Biochemist: What surface does this nanobody cover on its target, an ArsR family transcriptional regulator from Alphaproteobacteria?

Target sequence: MDAQSAVSALGALAQEHRLALFRLLVQAGEDGMPAGAIADALGVPNSSLSFHLAQLSKAGLVLQERRHRSIIYRADYGAMNDLLDYLMENCCAGADCGSTPGCAVENPETQPERKSA

Starting nanobody: EVQLVESGGGVVQPGGSLRLSCAASGFTISSYNLYWYRQAAGIERELIASILANGITVYVDSVKGRFTISRDNSENTMYLQMNSLRAEDTGLYYCTALLIVGRGFRIGPGPRYWGQGTLVTVSS

Structural biologist: It covers the target's helix ending at Ala28, the following loop containing Glu30 and Asp31, a helical face from Tyr77 to Met88, and a loop around Gly98. Numbering is sequential along each chain, with no antibody scheme. All structures and outcomes here are predictions, and none has been checked by experiment. Each mutant is compared with the parent sequence, meaning the best design so far.

Biochemist: What does Leu52Phe + Arg106Leu do to the nanobody?

Structural biologist: Predicted affinity is about the same, so neither change is kept. In CDR2, Phe52 retains leucine's contacts with target Gln27 and Ala28 and adds Met33. In CDR3, Leu106 still rests against target Asn81 but loses arginine's salt bridge to Asp85. The two effects could be small or could cancel.

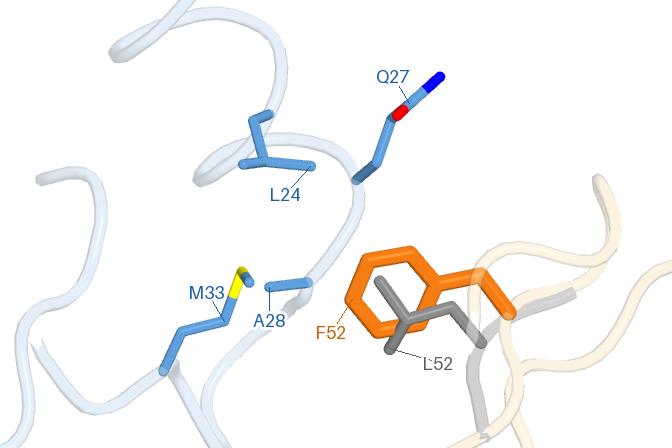
Leu52Phe near target Gln27, Ala28 and Met33, with the old side chain gray, the new one orange and target residues blue. Dashes in these pictures mark polar contacts in a single prediction; the description keeps to bonds found in a majority of the models.

Biochemist: And Arg106Tyr alone?

Structural biologist: Predicted affinity again holds steady, and the parent sequence stays. Tyrosine keeps the contact with target Asn81 without the salt bridge to Asp85, suggesting that this charge pair is dispensable.

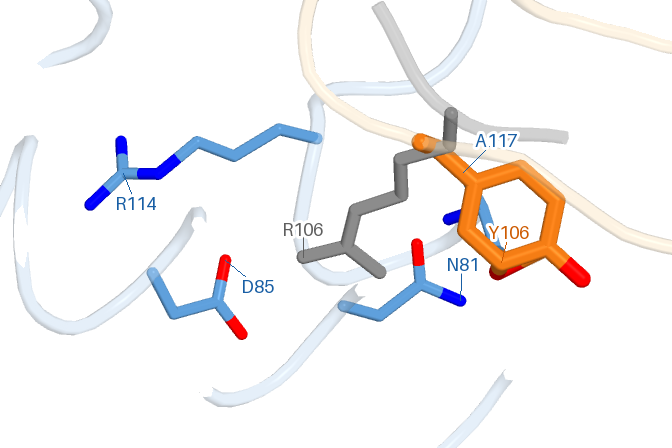
Arg106Tyr beside target Asn81 and Asp85.

Biochemist: What about Arg112His?

Structural biologist: Predicted affinity decreases sharply. Arg112 in CDR3 forms a salt bridge with target Asp31, whereas the mutant cannot be placed reliably on the target. Histidine is shorter and mostly uncharged, so it probably cannot sustain that pairing.

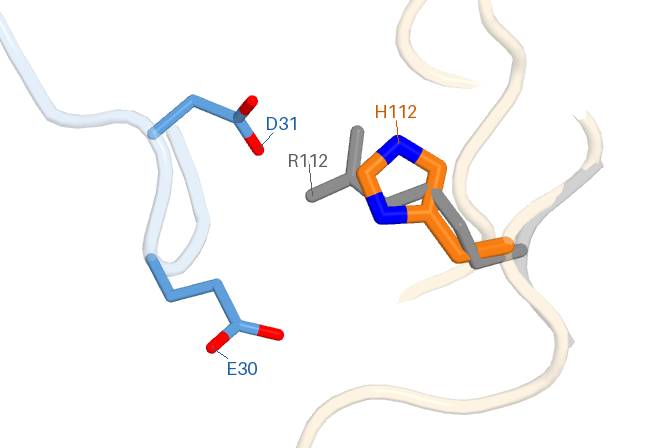
Arg112His laid onto the parent's pose, with target Glu30 and Asp31.

Biochemist: How does Leu99Arg + Gly102Phe fare?

Structural biologist: There is no appreciable difference in predicted affinity, and the pair is set aside. Neither CDR3 position makes a consistent target contact before or after, which may explain the tolerance.

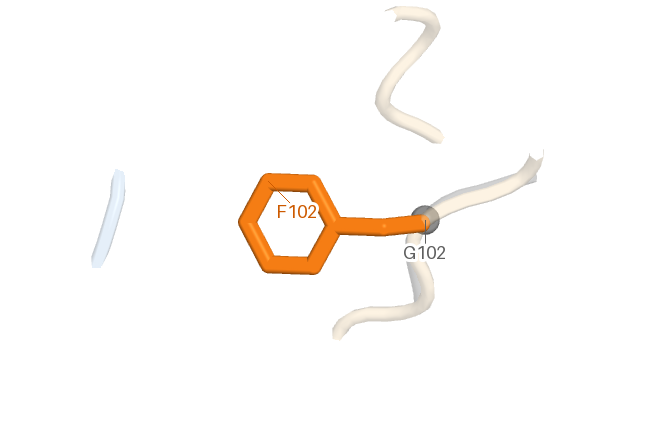
Gly102Phe, with no target residue close enough to draw.

Biochemist: What happens with Phe105Tyr?

Structural biologist: Predicted affinity increases, and this mutant becomes the parent sequence. Phe105 in CDR3 lies against target Leu84, Met88, Cys97 and Gly98. Tyrosine preserves all of that and adds packing and a hydrogen bond with target Asp85. A ring tipped with a hydroxyl seems well suited to a hydrophobic patch with an acidic edge.

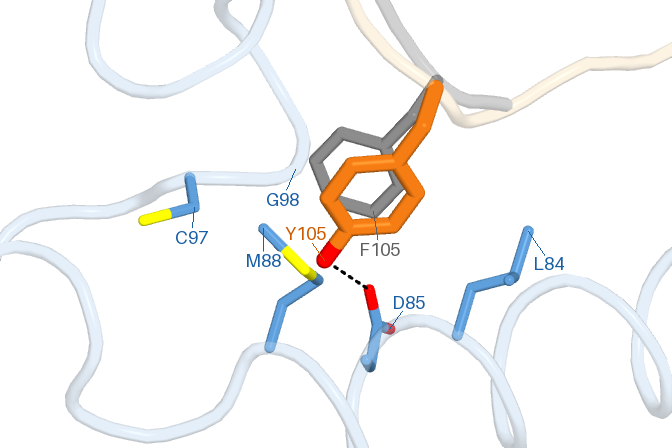
Phe105Tyr among target Leu84, Asp85, Met88, Cys97 and Gly98.

Biochemist: And Arg103Ser?

Structural biologist: It leaves predicted affinity essentially unchanged and is not carried forward. Arg103 in CDR3 touches target Ser99, while serine has no stable partner, so that contact appears to contribute little.

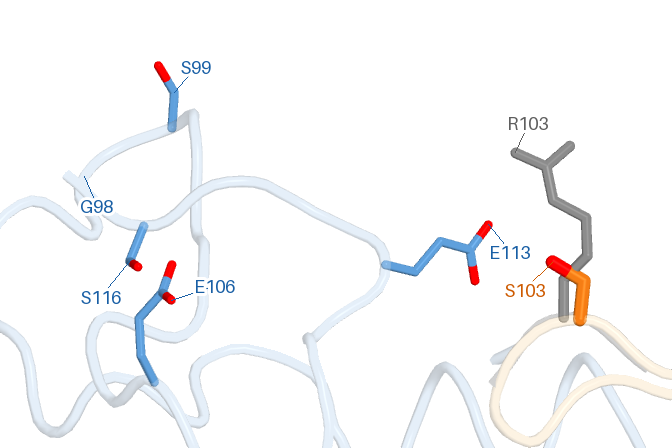
Arg103Ser near target Gly98 and Ser99.

Biochemist: What comes of Leu52Asn + Arg112His?

Structural biologist: A large decrease in predicted affinity. In the parent, Leu52 contacts target Ala28, and Arg112 now pairs with both target Glu30 and Asp31. The mutant has no dependable binding orientation from which to read contacts. Arg112His was already very damaging alone, so I cannot tell what Asn52 contributes.

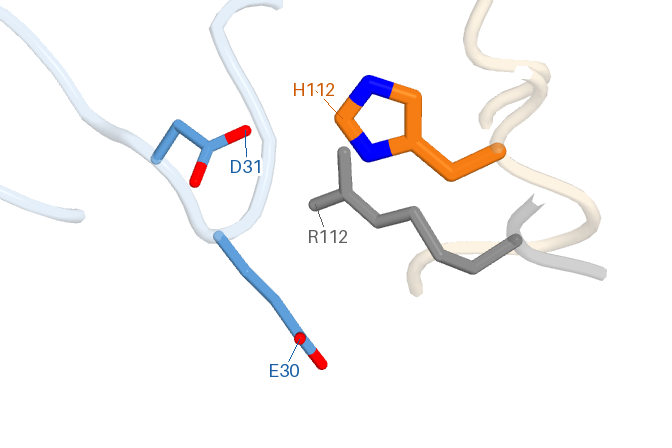
Arg112His with target Glu30 and Asp31.

Biochemist: How about Gly104Ala?

Structural biologist: Predicted affinity decreases steeply. Gly104 in CDR3 only brushes the target loop from Gly98 to Pro101, and alanine just grazes Gly98. Next door, binder Tyr105 loses its hydrogen bond to target Asp85. Glycine may permit a backbone shape or close approach that a methyl group obstructs, since its light contacts alone do not explain so large an effect.

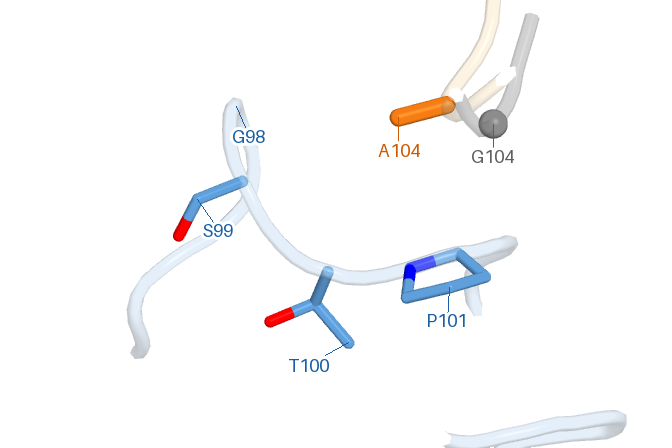
Gly104Ala beside target Gly98, Ser99, Thr100 and Pro101.

Biochemist: What does Asn33Ile + Tyr59Gly do?

Structural biologist: The pair decreases predicted affinity. Asn33 in CDR1 hydrogen-bonds to the backbone of target Gln27, whereas isoleucine offers only packing against Gln27 and Ala28. In CDR2, Gly59 loses tyrosine's glancing contact with target Pro34 and Ala37. The nanobody also shifts, and despite new packing elsewhere, its Tyr35 and Tyr37 lose hydrogen bonds to target Ala28 and Asp31, respectively. Either change could be responsible.

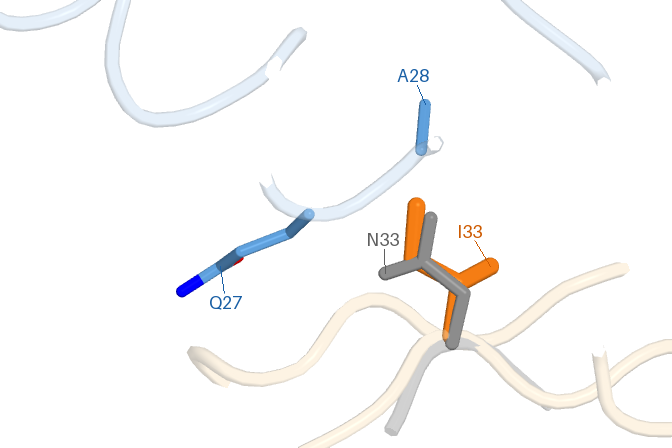
Asn33Ile near target Gln27 and Ala28, with the old binder laid onto the new pose.

Biochemist: And Leu52Gln?

Structural biologist: Predicted affinity decreases. Leucine contacts target Ala28, and glutamine touches both Gln27 and Ala28, so lost contact is not the explanation. Since phenylalanine was tolerated in a double mutant, I infer that this spot prefers a nonpolar side chain to an amide that is costly to strip of water.

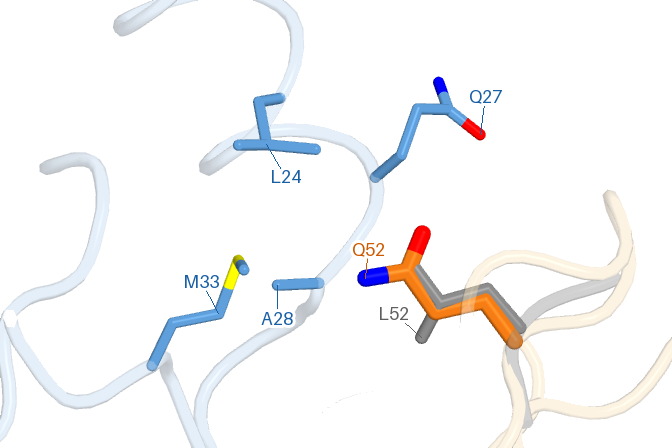
Leu52Gln with target Leu24, Gln27, Ala28 and Met33.

Biochemist: What is the result of Tyr105Met?

Structural biologist: A decrease in predicted affinity. Methionine retains only target Met88, giving up Leu84, Cys97, Gly98 and the hydrogen bond to Asp85. A flexible hydrophobic chain apparently cannot replace a broad ring spanning helix and loop.

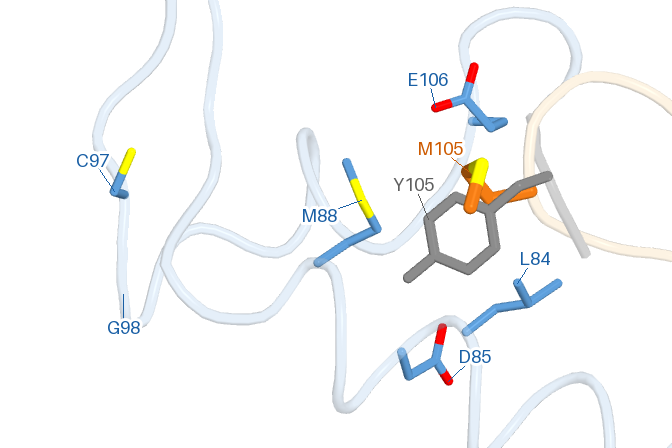
Tyr105Met among target Leu84, Asp85, Met88, Cys97 and Gly98.

Biochemist: How does Leu99Ser compare?

Structural biologist: Here predicted affinity decreases. Neither side chain makes a lasting target contact, but binder Tyr35 loses its hydrogen bond to target Asp31, and binder Arg112 its salt bridge to target Glu30. Arginine was tolerated here alongside Gly102Phe, so a larger side chain may help support CDR3's shape.

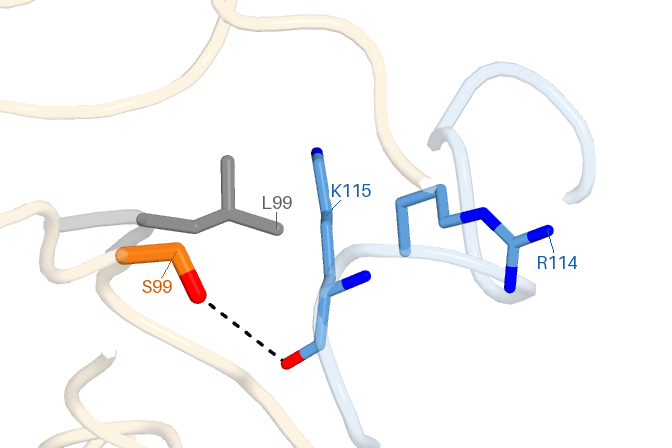
Leu99Ser with target Arg114 and Lys115.

Biochemist: What about Arg103His + Tyr105Met?

Structural biologist: Predicted affinity decreases with this pair too. His103 loses the contact with target Ser99, and Met105 again reaches only target Met88. Binder Asn54 also loses a hydrogen bond to target Gln27. Tyr105Met is the likelier cause, because it is unfavorable alone while Arg103Ser makes little difference.

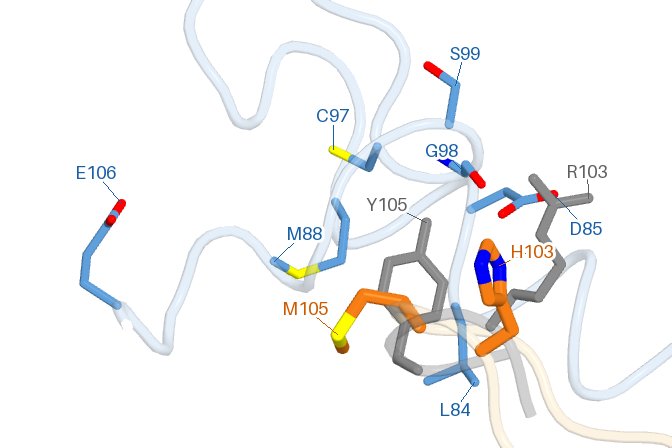
Arg103His + Tyr105Met near target Leu84, Asp85, Met88 and Ser99.

Biochemist: And Pro109Ile?

Structural biologist: It increases predicted affinity and joins Phe105Tyr in the parent sequence. Pro109 in CDR3 sits against target Tyr77, and isoleucine keeps that contact while also reaching Glu30. The branched side chain may fill the space between them better, although freeing the backbone from proline's ring could also matter.

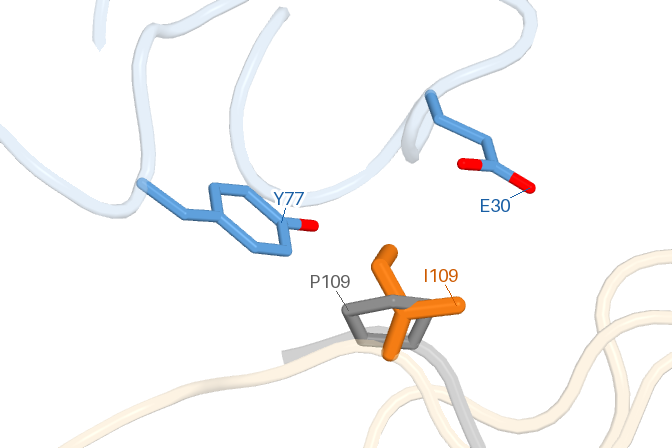
Pro109Ile beside target Glu30 and Tyr77.

Biochemist: What happens with Tyr35Arg?

Structural biologist: Predicted affinity decreases greatly. Tyr35 in CDR1 lies against target Asp31 and hydrogen-bonds to the backbone of Ala28. Arginine still touches target Asp31 but bonds instead to the backbone of Asp31 and Gly32, forming no salt bridge. Its long, charged side chain may fit poorly here despite the nearby acid.

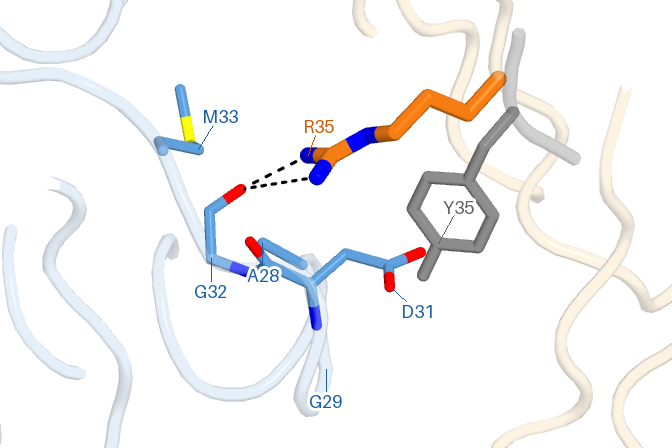
Tyr35Arg near target Ala28, Asp31 and Gly32.

Biochemist: How does Tyr35His + Gly102Phe fare?

Structural biologist: Predicted affinity increases, and both changes enter the parent sequence. His35 stays against target Asp31 and trades the hydrogen bond to Ala28's backbone for one to Asp31. Binder Leu98 gains contact with target Glu30, while Phe102, like glycine, has no regular target partner. The contacts point toward histidine, but neither change appears alone, so the gain belongs to the pair.

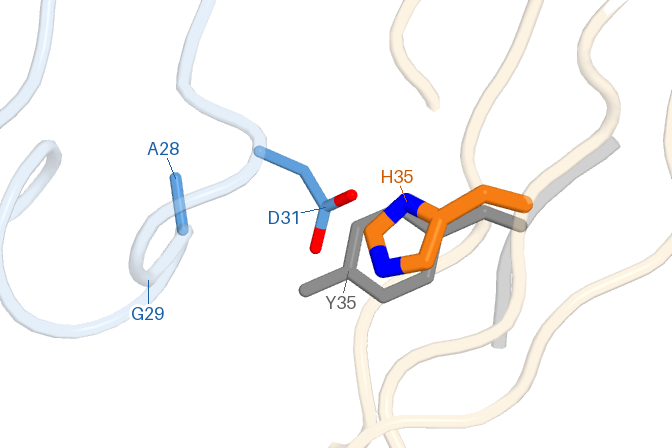
Tyr35His with target Ala28, Gly29 and Asp31.

Biochemist: What does Asn33Leu do?

Structural biologist: It decreases predicted affinity, so Asn33 stays. Leucine cannot make asparagine's side-chain hydrogen bond to the backbone of target Gln27, and only skims Gln27, Ala28 and Gly29. Together with the mutant containing Asn33Ile, this suggests that the position needs a polar group.

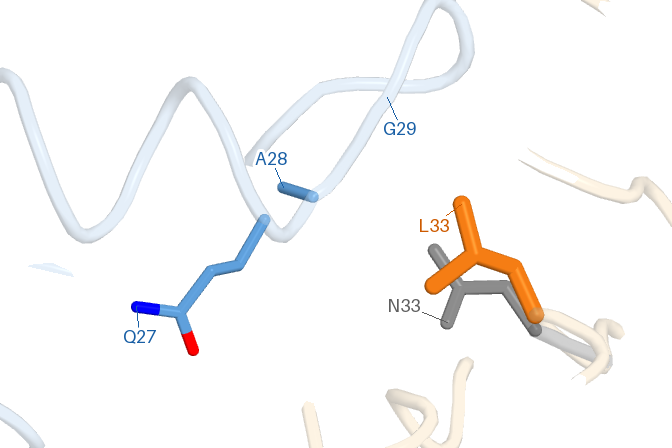
Asn33Leu beside target Gln27, Ala28 and Gly29.

Biochemist: Which design ranks best overall?

Structural biologist: The one carrying Tyr35His + Gly102Phe + Phe105Tyr + Pro109Ile. Its predicted affinity is far above that of the starting nanobody, and its interface is modelled with confidence.

Its sequence: EVQLVESGGGVVQPGGSLRLSCAASGFTISSYNLHWYRQAAGIERELIASILANGITVYVDSVKGRFTISRDNSENTMYLQMNSLRAEDTGLYYCTALLIVFRGYRIGIGPRYWGQGTLVTVSS

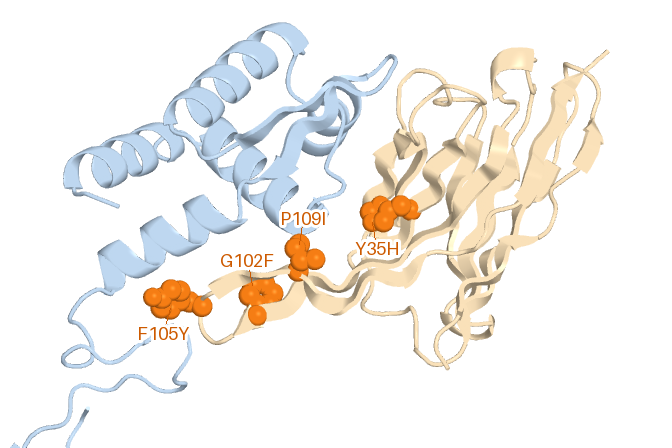
The whole final complex, with the target pale blue, the binder pale orange and side chains that differ from the start as orange spheres.

Biochemist: So what does this target want from a binder?

Structural biologist: The predictions favor a binder that engages two neighboring regions. Around the target's acidic Glu30 and Asp31, they favor arginine at binder position 112 for salt bridges and a hydrogen-bonding ring at 35, with framework Tyr37 also bonding to Asp31. Beside these, target Gln27 and Ala28 suit asparagine at binder position 33 and a nonpolar side chain at 52.

Along the target helix from Tyr77 to Met88, they favor isoleucine at binder position 109 and tyrosine at 105, which combines broad packing with a hydrogen bond to target Asp85. Binder Gly104 and a large side chain at 99 appear to provide indirect support, while 103 and 106 look more tolerant.

The changes to avoid, by these predictions, are above all histidine at 112, arginine at 35 and alanine at 104, followed by aliphatic side chains at 33, glutamine at 52, serine at 99 and methionine at 105.